# Mutating a nanobody against a bacterial glycosyltransferase

The target was a bacterial glycosyltransferase, possibly just one domain of the enzyme.

Target sequence: MTNFRHHANHLFDKVLPAVDNLTHPRAIAYATLGLVYYAKKNGSSAVMEQIKRNTERLYALFEPHIDKEWLWFEEKVSYANSRIPQAMIQAGLFLHNKKLIDRGTKILDWLIAHQFHHGIFSPVGNMGWLTLERKAQFDQQPLEANGMIDACLQAEEYARNGTYADYALKAFYWFTGDNDCAHPLYDFATGGCRDGLHRDGVNLNQGGESTLSWLTSLLSISFYLRNKNNELL

The binder was a 119-residue nanobody, numbered here sequentially rather than by an antibody scheme.

Starting sequence: QVQLVESGGGLVQAGGSLRLSCAASGSISSFNKMGWYRQAPGKQRELVATITSGGSTDYADSVKGRFTISRDNAKNTVYLQMNSLKPEDTAVYYCRHLEIEGYELYEYWGQGTQVTVSS

Here is the predicted structure of the unmutated complex.
């Protein structure tokens, strides 16, 4: 084991108990994704138990709502929404937990129904979010496309029928101009990603969050396409 | 490198039809999306229709039911059948080829072909 691996494992072990202190569902979802990645590389009963506790918290969060028309756990569908079902599906696949996969997929299907319009990805806008009464069309942000891509690709790993891969590709093409305004967010000249799709055009600033959202989306889609091509060979 | 050549534009009476072609040549990735965009004088460029290498299509609301995009993979050519043309369809029509090769995204545009619909 290299010096860096040993120090990283030690630091990880020191911070692991603090995960139980997380209260925000999106933070729990992100921590769960990181824990699954860690557990695939390093067997640990403590990490396995933490993943189970986190997923039980996410699962229970939707229990009062899951069979209702408004199945979301809070009054607004806001920021980084797709990471919650992604965490449930990805952890469910890792744990071989069908109930967790099924609930995560039901939540993802609900988000898809509200965010795809005539074959175009139209994520919830940040100038009012999605509530029982309305859906904000703008401003649309790159991280929501990235989250939808990643969640859909995890659902596709289970379904294996192309349905979620098609949604992932539609969300990916949002970056390149298949969106409500026909404006690319990805800047082919600079390699950066513009910060948002606004009613009157794109936000020309190319921030780090937006550019990383683009880069990770391209990597996720490219990896999926390469693996699918290899399976056909 | 991919090269795109559009053809089929011209002058047509309102209610008429035109068929645009976009022939792609060069080294073409199996994972691509081709499409048509248009730009009228003084207006921003807008999406018209797209088609993936797998045949999945999408259309702008303004052309749904009137325009049909198709492709011939053997010829690496994409077609736009435009029926029931209106004066507001008057624009330069551009072919776009978008492909993923490895972990990179590539974009190519044609030079455009003029479509003029007279009332």

The target's site combined helices carrying F172, Y173, T176, W214 and L225 with a loop carrying D178, Y186 and F188. The nanobody's CDR3 covered much of this surface, while K33 in its CDR1 paired with target D178. All structures and binding changes here were computational predictions, not experimental observations.

## Variant 1: S56T + Y106F + E107T

The predicted effect was strongly negative. In the starting design, binder E107 in CDR3 rested against target F188, while binder S56 and Y106 had no stable contacts. The variant could not be placed reliably on the target. Shortening residue 107 may have cost packing, but that mutation was not tested alone.

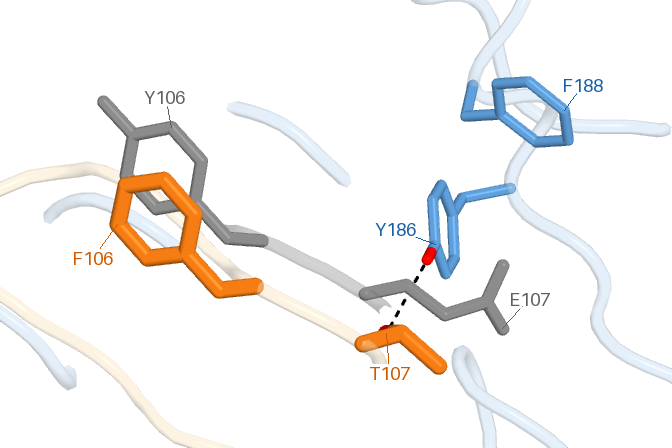
E107T and Y106F near target Y186 and F188, with old side chains gray, new ones orange and target residues blue. In every panel, a dashed line is a polar contact in that particular model; the text follows the consensus of the predictions, so the two can differ.

## Variant 2: S29A + K33R + E107I

This variant scored far above the start and became the incumbent. Binder R33 preserved lysine's packing against target Y173 and its salt bridge to D178. Binder I107 reached target T176 as well as F188, while residue 29 in CDR1 still made no lasting contact. Elsewhere, binder D58 gained a salt bridge to target K170, and target S222 exchanged a hydrogen bond to the binder G102 backbone for packing with binder I100.

Isoleucine plausibly suited an aromatic neighbor better than a carboxylate did, but the credit belonged to the set.

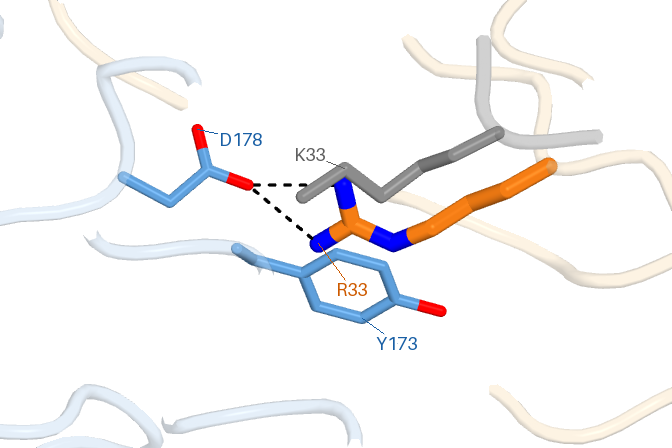
K33R beside target Y173 and D178.

## Variant 3: L98Y + E104L + I107S

The modelled interface deteriorated sharply, leaving no dependable binding geometry. In the incumbent's CDR3, L98 lay against target Y173 and T176, I107 covered target T176 and F188, and E104 only grazed target L218 and S222. Serine probably gave up useful hydrophobic surface, and tyrosine may have crowded position 98.

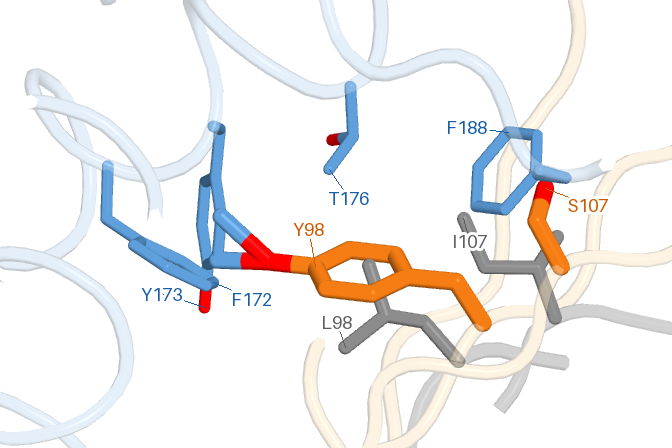
L98Y and I107S with target F172, Y173, T176 and F188.

## Variant 4: F31I + G102W + E104W

These mutations were computed to be highly unfavorable. Binder F31 in CDR1 had nestled against target L169 and L225, whereas binder G102 and E104 had only skimmed the surface. With no trustworthy pose to inspect, losing the ring and forcing two tryptophans into CDR3 both remained possible causes.

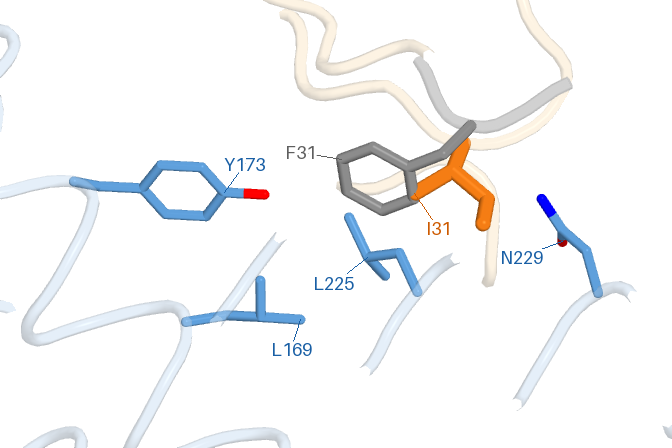
F31I among target L169, Y173, L225 and N229.

## Variant 5: I100Q + L105I

The pair scored far below the incumbent, and its placement was uncertain. Binder I100 had contacted target F172, S222 and L225, while binder L105 sat among the target aromatics F172, Y186, F188 and W214. Glutamine brought polarity to a mostly greasy patch, and isoleucine moved a branch closer to the backbone. Either could have spoiled the fit.

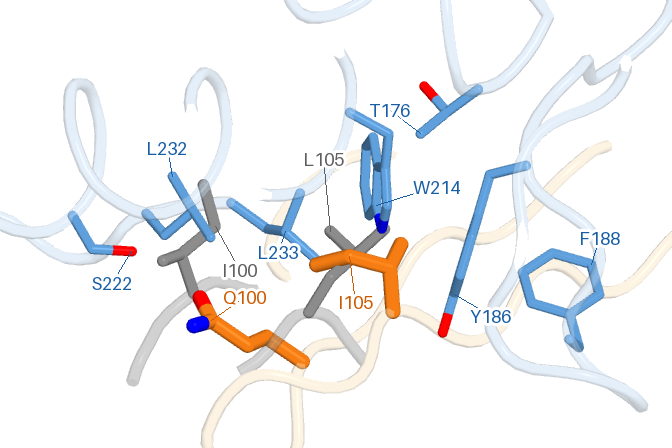
L105I and I100Q with target residues including Y186, F188, W214 and S222.

## Variant 6: R96K + Y103E

Here the predicted effect was negative. In CDR3, K96 retained arginine's hydrogen bond to the target T176 backbone and its salt bridge to D178. Binder Y103 had spread across target L219, S222, F223 and R226; glutamate kept the L219 contact and formed a salt bridge to R226. That charge pair apparently could not replace the ring's packing, although R96K may also have contributed.

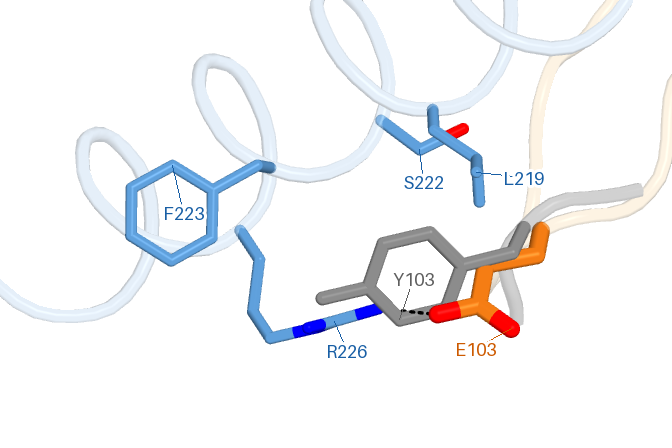
Y103E facing target L219, S222, F223 and R226.

## Variant 7: R33L + L98N

The computed result was very unfavorable, with no convincing docked arrangement. Leucine could not reproduce the salt bridge from binder R33 to target D178, and asparagine was probably too polar to replace binder L98 against target Y173 and T176.

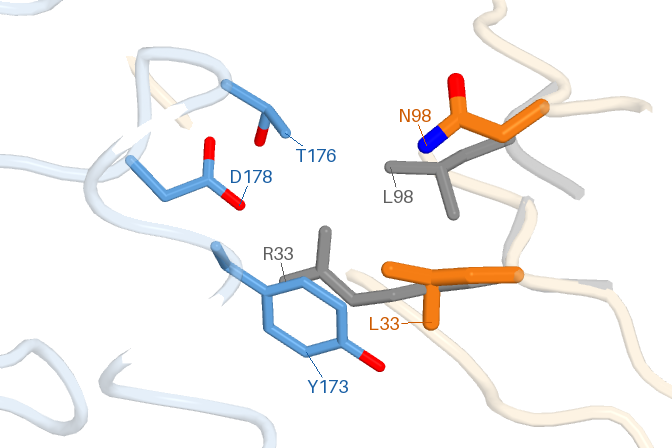
R33L and L98N laid onto the incumbent's pose, near target Y173, T176 and D178.

## Variant 8: S56T + T57I

The modelled interface improved, and both CDR2 mutations were carried forward. Neither position had held a stable contact before. Afterwards, binder T56 brushed target D166, and binder I57 still had no steady partner, so the contacts did not really explain the gain. S56T had also appeared in variant 1, a reminder that a losing combination need not condemn each member.

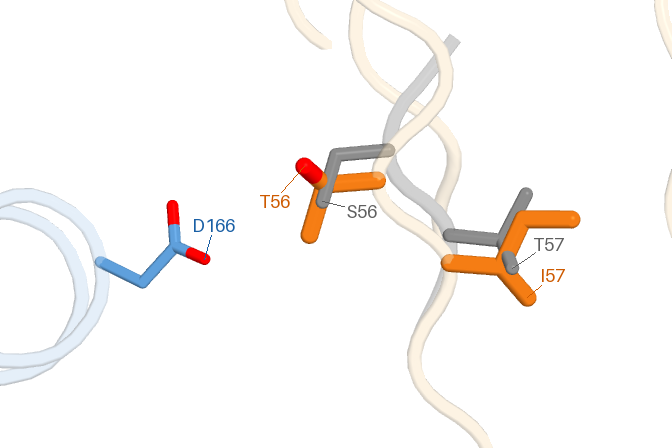
S56T and T57I near target D166.

## Variant 9: D58N + I100K

The predicted effect was severely negative, and no reliable complex emerged. Asparagine removed the charge that paired binder D58 in CDR2 with target K170. Lysine added a charge where binder I100 had met target F172 and L225, probably a costly place to bury one.

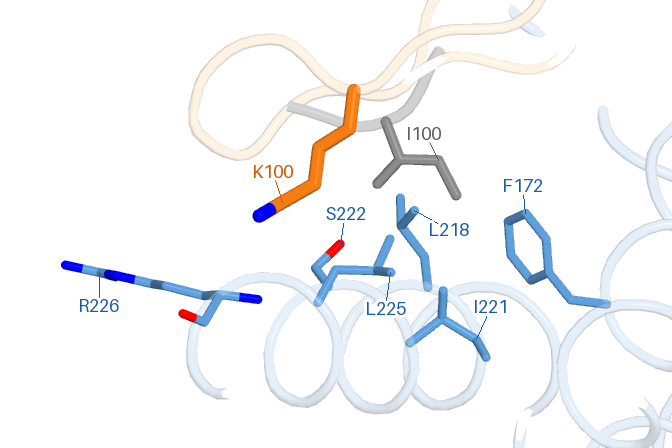
I100K laid onto the incumbent's pose, near target F172, L218, I221, S222, L225 and R226.

## Variant 10: S30G + E104Q

This pair scored above the incumbent and replaced it. Glycine gave up the hydrogen bond from S30 in CDR1 to target N229. Binder E104 had lightly touched target L218 and S222, while glutamine grazed only L218. Some contacts elsewhere also disappeared, so the contacts did not account for the improvement. Extra backbone freedom or the removal of a charge near a leucine may have helped.

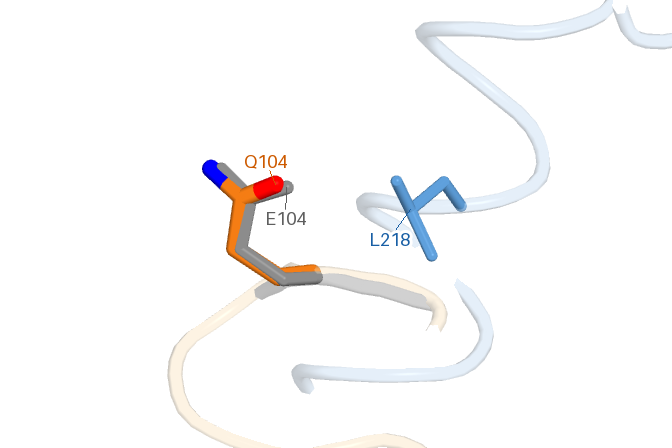
E104Q beside target L218.

## Variant 11: F31Q + Y103F

The modelled interface deteriorated badly. Binder Q31 kept target L225 and hydrogen-bonded to N229, but lost phenylalanine's contact with L169. Binder F103 preserved tyrosine's packing but not its hydrogen bond to target R226. Either loss may have mattered, and some framework contacts vanished too.

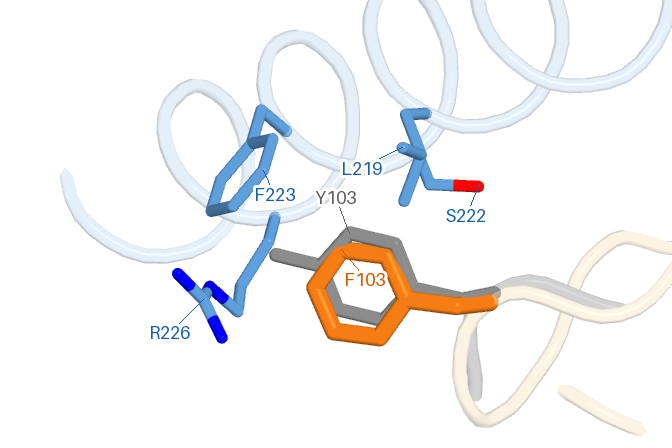
Y103F against target L219, S222, F223 and R226.

## Variant 12: F31L + T56D

This combination was computed to be strongly unfavorable. Binder L31 still reached target L169 and L225, though with a smaller side chain. Where binder T56 had brushed target D166, aspartate put two negative charges close together, making repulsion a plausible contributor.

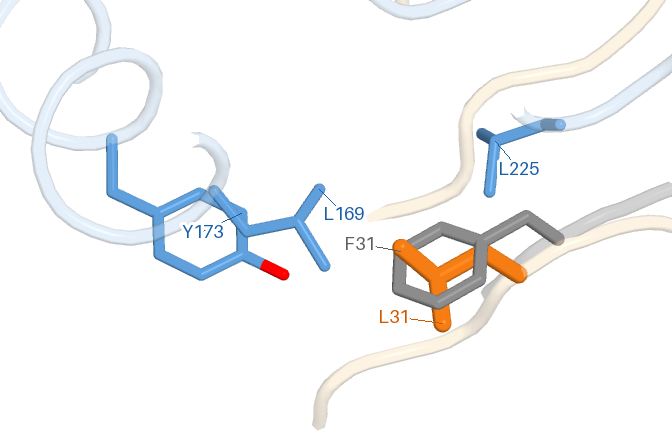
F31L near target L169, Y173 and L225.

## Variant 13: F31L + L98F

The variant scored far below the incumbent. This time binder L31 held target L225 but lost L169. Binder F98 added target F172 to leucine's contacts with Y173 and T176, while binder L105 lost touch with F172. The larger ring may simply have displaced a well-fitted neighbor.

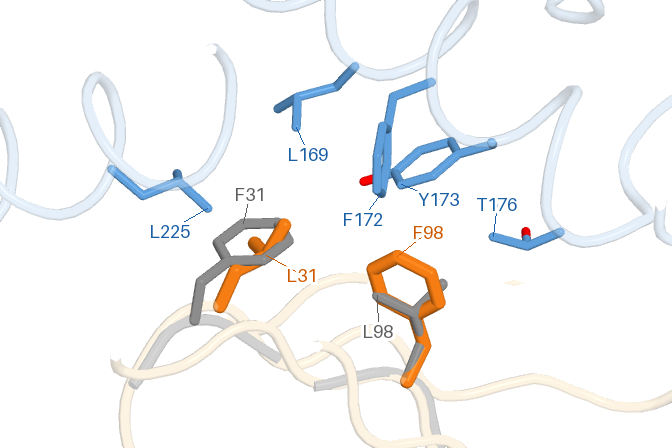
L98F and F31L with target L169, F172, Y173, T176 and L225.

## Variant 14: I100F + Y103P + L105F

The predicted effect was large and negative. Binder F100 gained target L218 and I221 but lost S222, and binder F105 traded target F172 and F188 for L218. Proline reduced the broad footprint of binder Y103 to a faint touch on target S222, and may also have distorted CDR3.

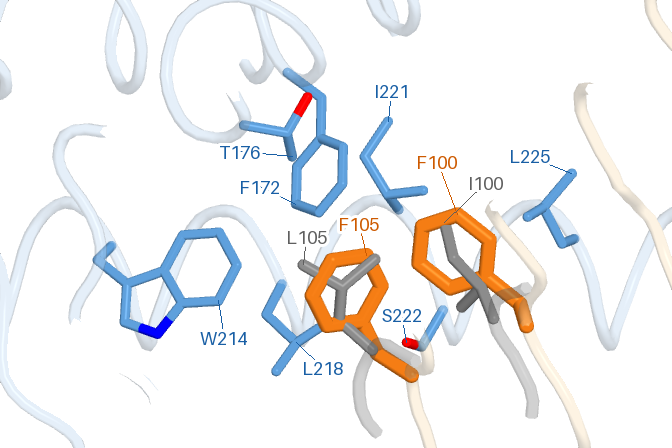
L105F and I100F among target residues including F172, W214, L218, I221 and L225.

## Variant 15: L98Y + L105Y

With these tyrosines, the modelled interface deteriorated greatly. Binder Y98 gained target F172 and a hydrogen bond to T176, while binder Y105 exchanged target F172 for T176. Binder I100 and Y103 each lost some packing, suggesting that the added bulk unsettled the loop.

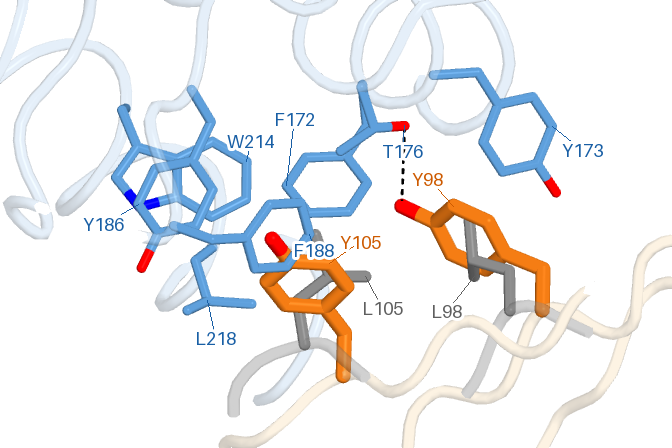
L105Y and L98Y with target residues including F172, Y173, T176, Y186, F188 and W214.

## Variant 16: F31Y + D58T + Y103K

The set was computed to be highly unfavorable. Binder Y31 retained phenylalanine's packing and added a hydrogen bond to target Y173. However, binder T58 lost the salt bridge to target K170, and binder K103 kept only target L219 from tyrosine's contacts. Those losses probably outweighed the new bond.

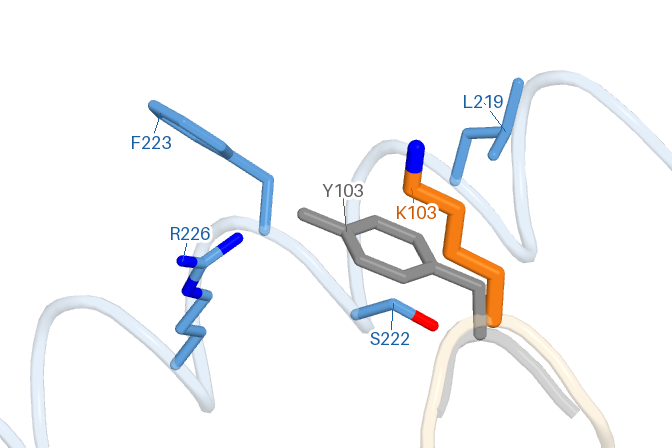
Y103K facing target L219, S222, F223 and R226.

## The final design and what the target wanted

Variant 10 was the best overall, scoring far above the start with a confidently predicted interface. It carried S29A + S30G + K33R + S56T + T57I + E104Q + E107I.

Final sequence: QVQLVESGGGLVQAGGSLRLSCAASGSIAGFNRMGWYRQAPGKQRELVATITSGGTIDYADSVKGRFTISRDNAKNTVYLQMNSLKPEDTAVYYCRHLEIEGYQLYIYWGQGTQVTVSS

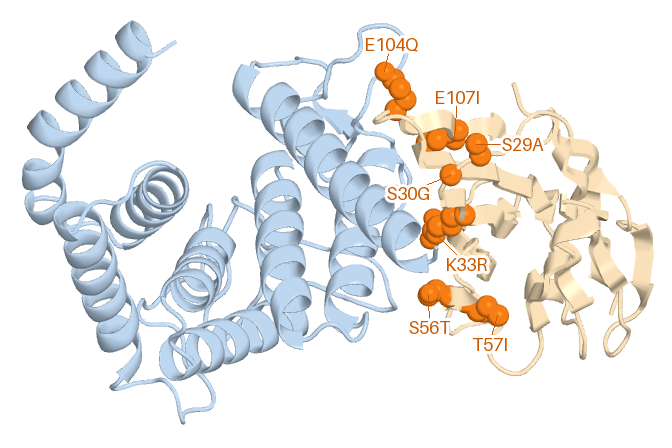
The final complex, with the target pale blue, the binder pale orange and side chains that differ from the start as orange spheres.

The predictions favored an aliphatic CDR3 core against the target's aromatics: binder L98 on target Y173, I100 on F172, L105 among F172, Y186, F188 and W214, and I107 on F188. Rings suited the flanks, with binder F31 on target L169 and L225, and binder Y103 lying along the helix and hydrogen-bonding to target R226. They also favored complementary charges, with binder R33 and R96 facing target D178 and binder D58 facing target K170.

The predictions disfavored combinations that put rings or polar groups into the core, replaced F31 or Y103, broke those salt bridges, or set an acid beside target D166. Because every variant carried several mutations, these single-position preferences remained inferences.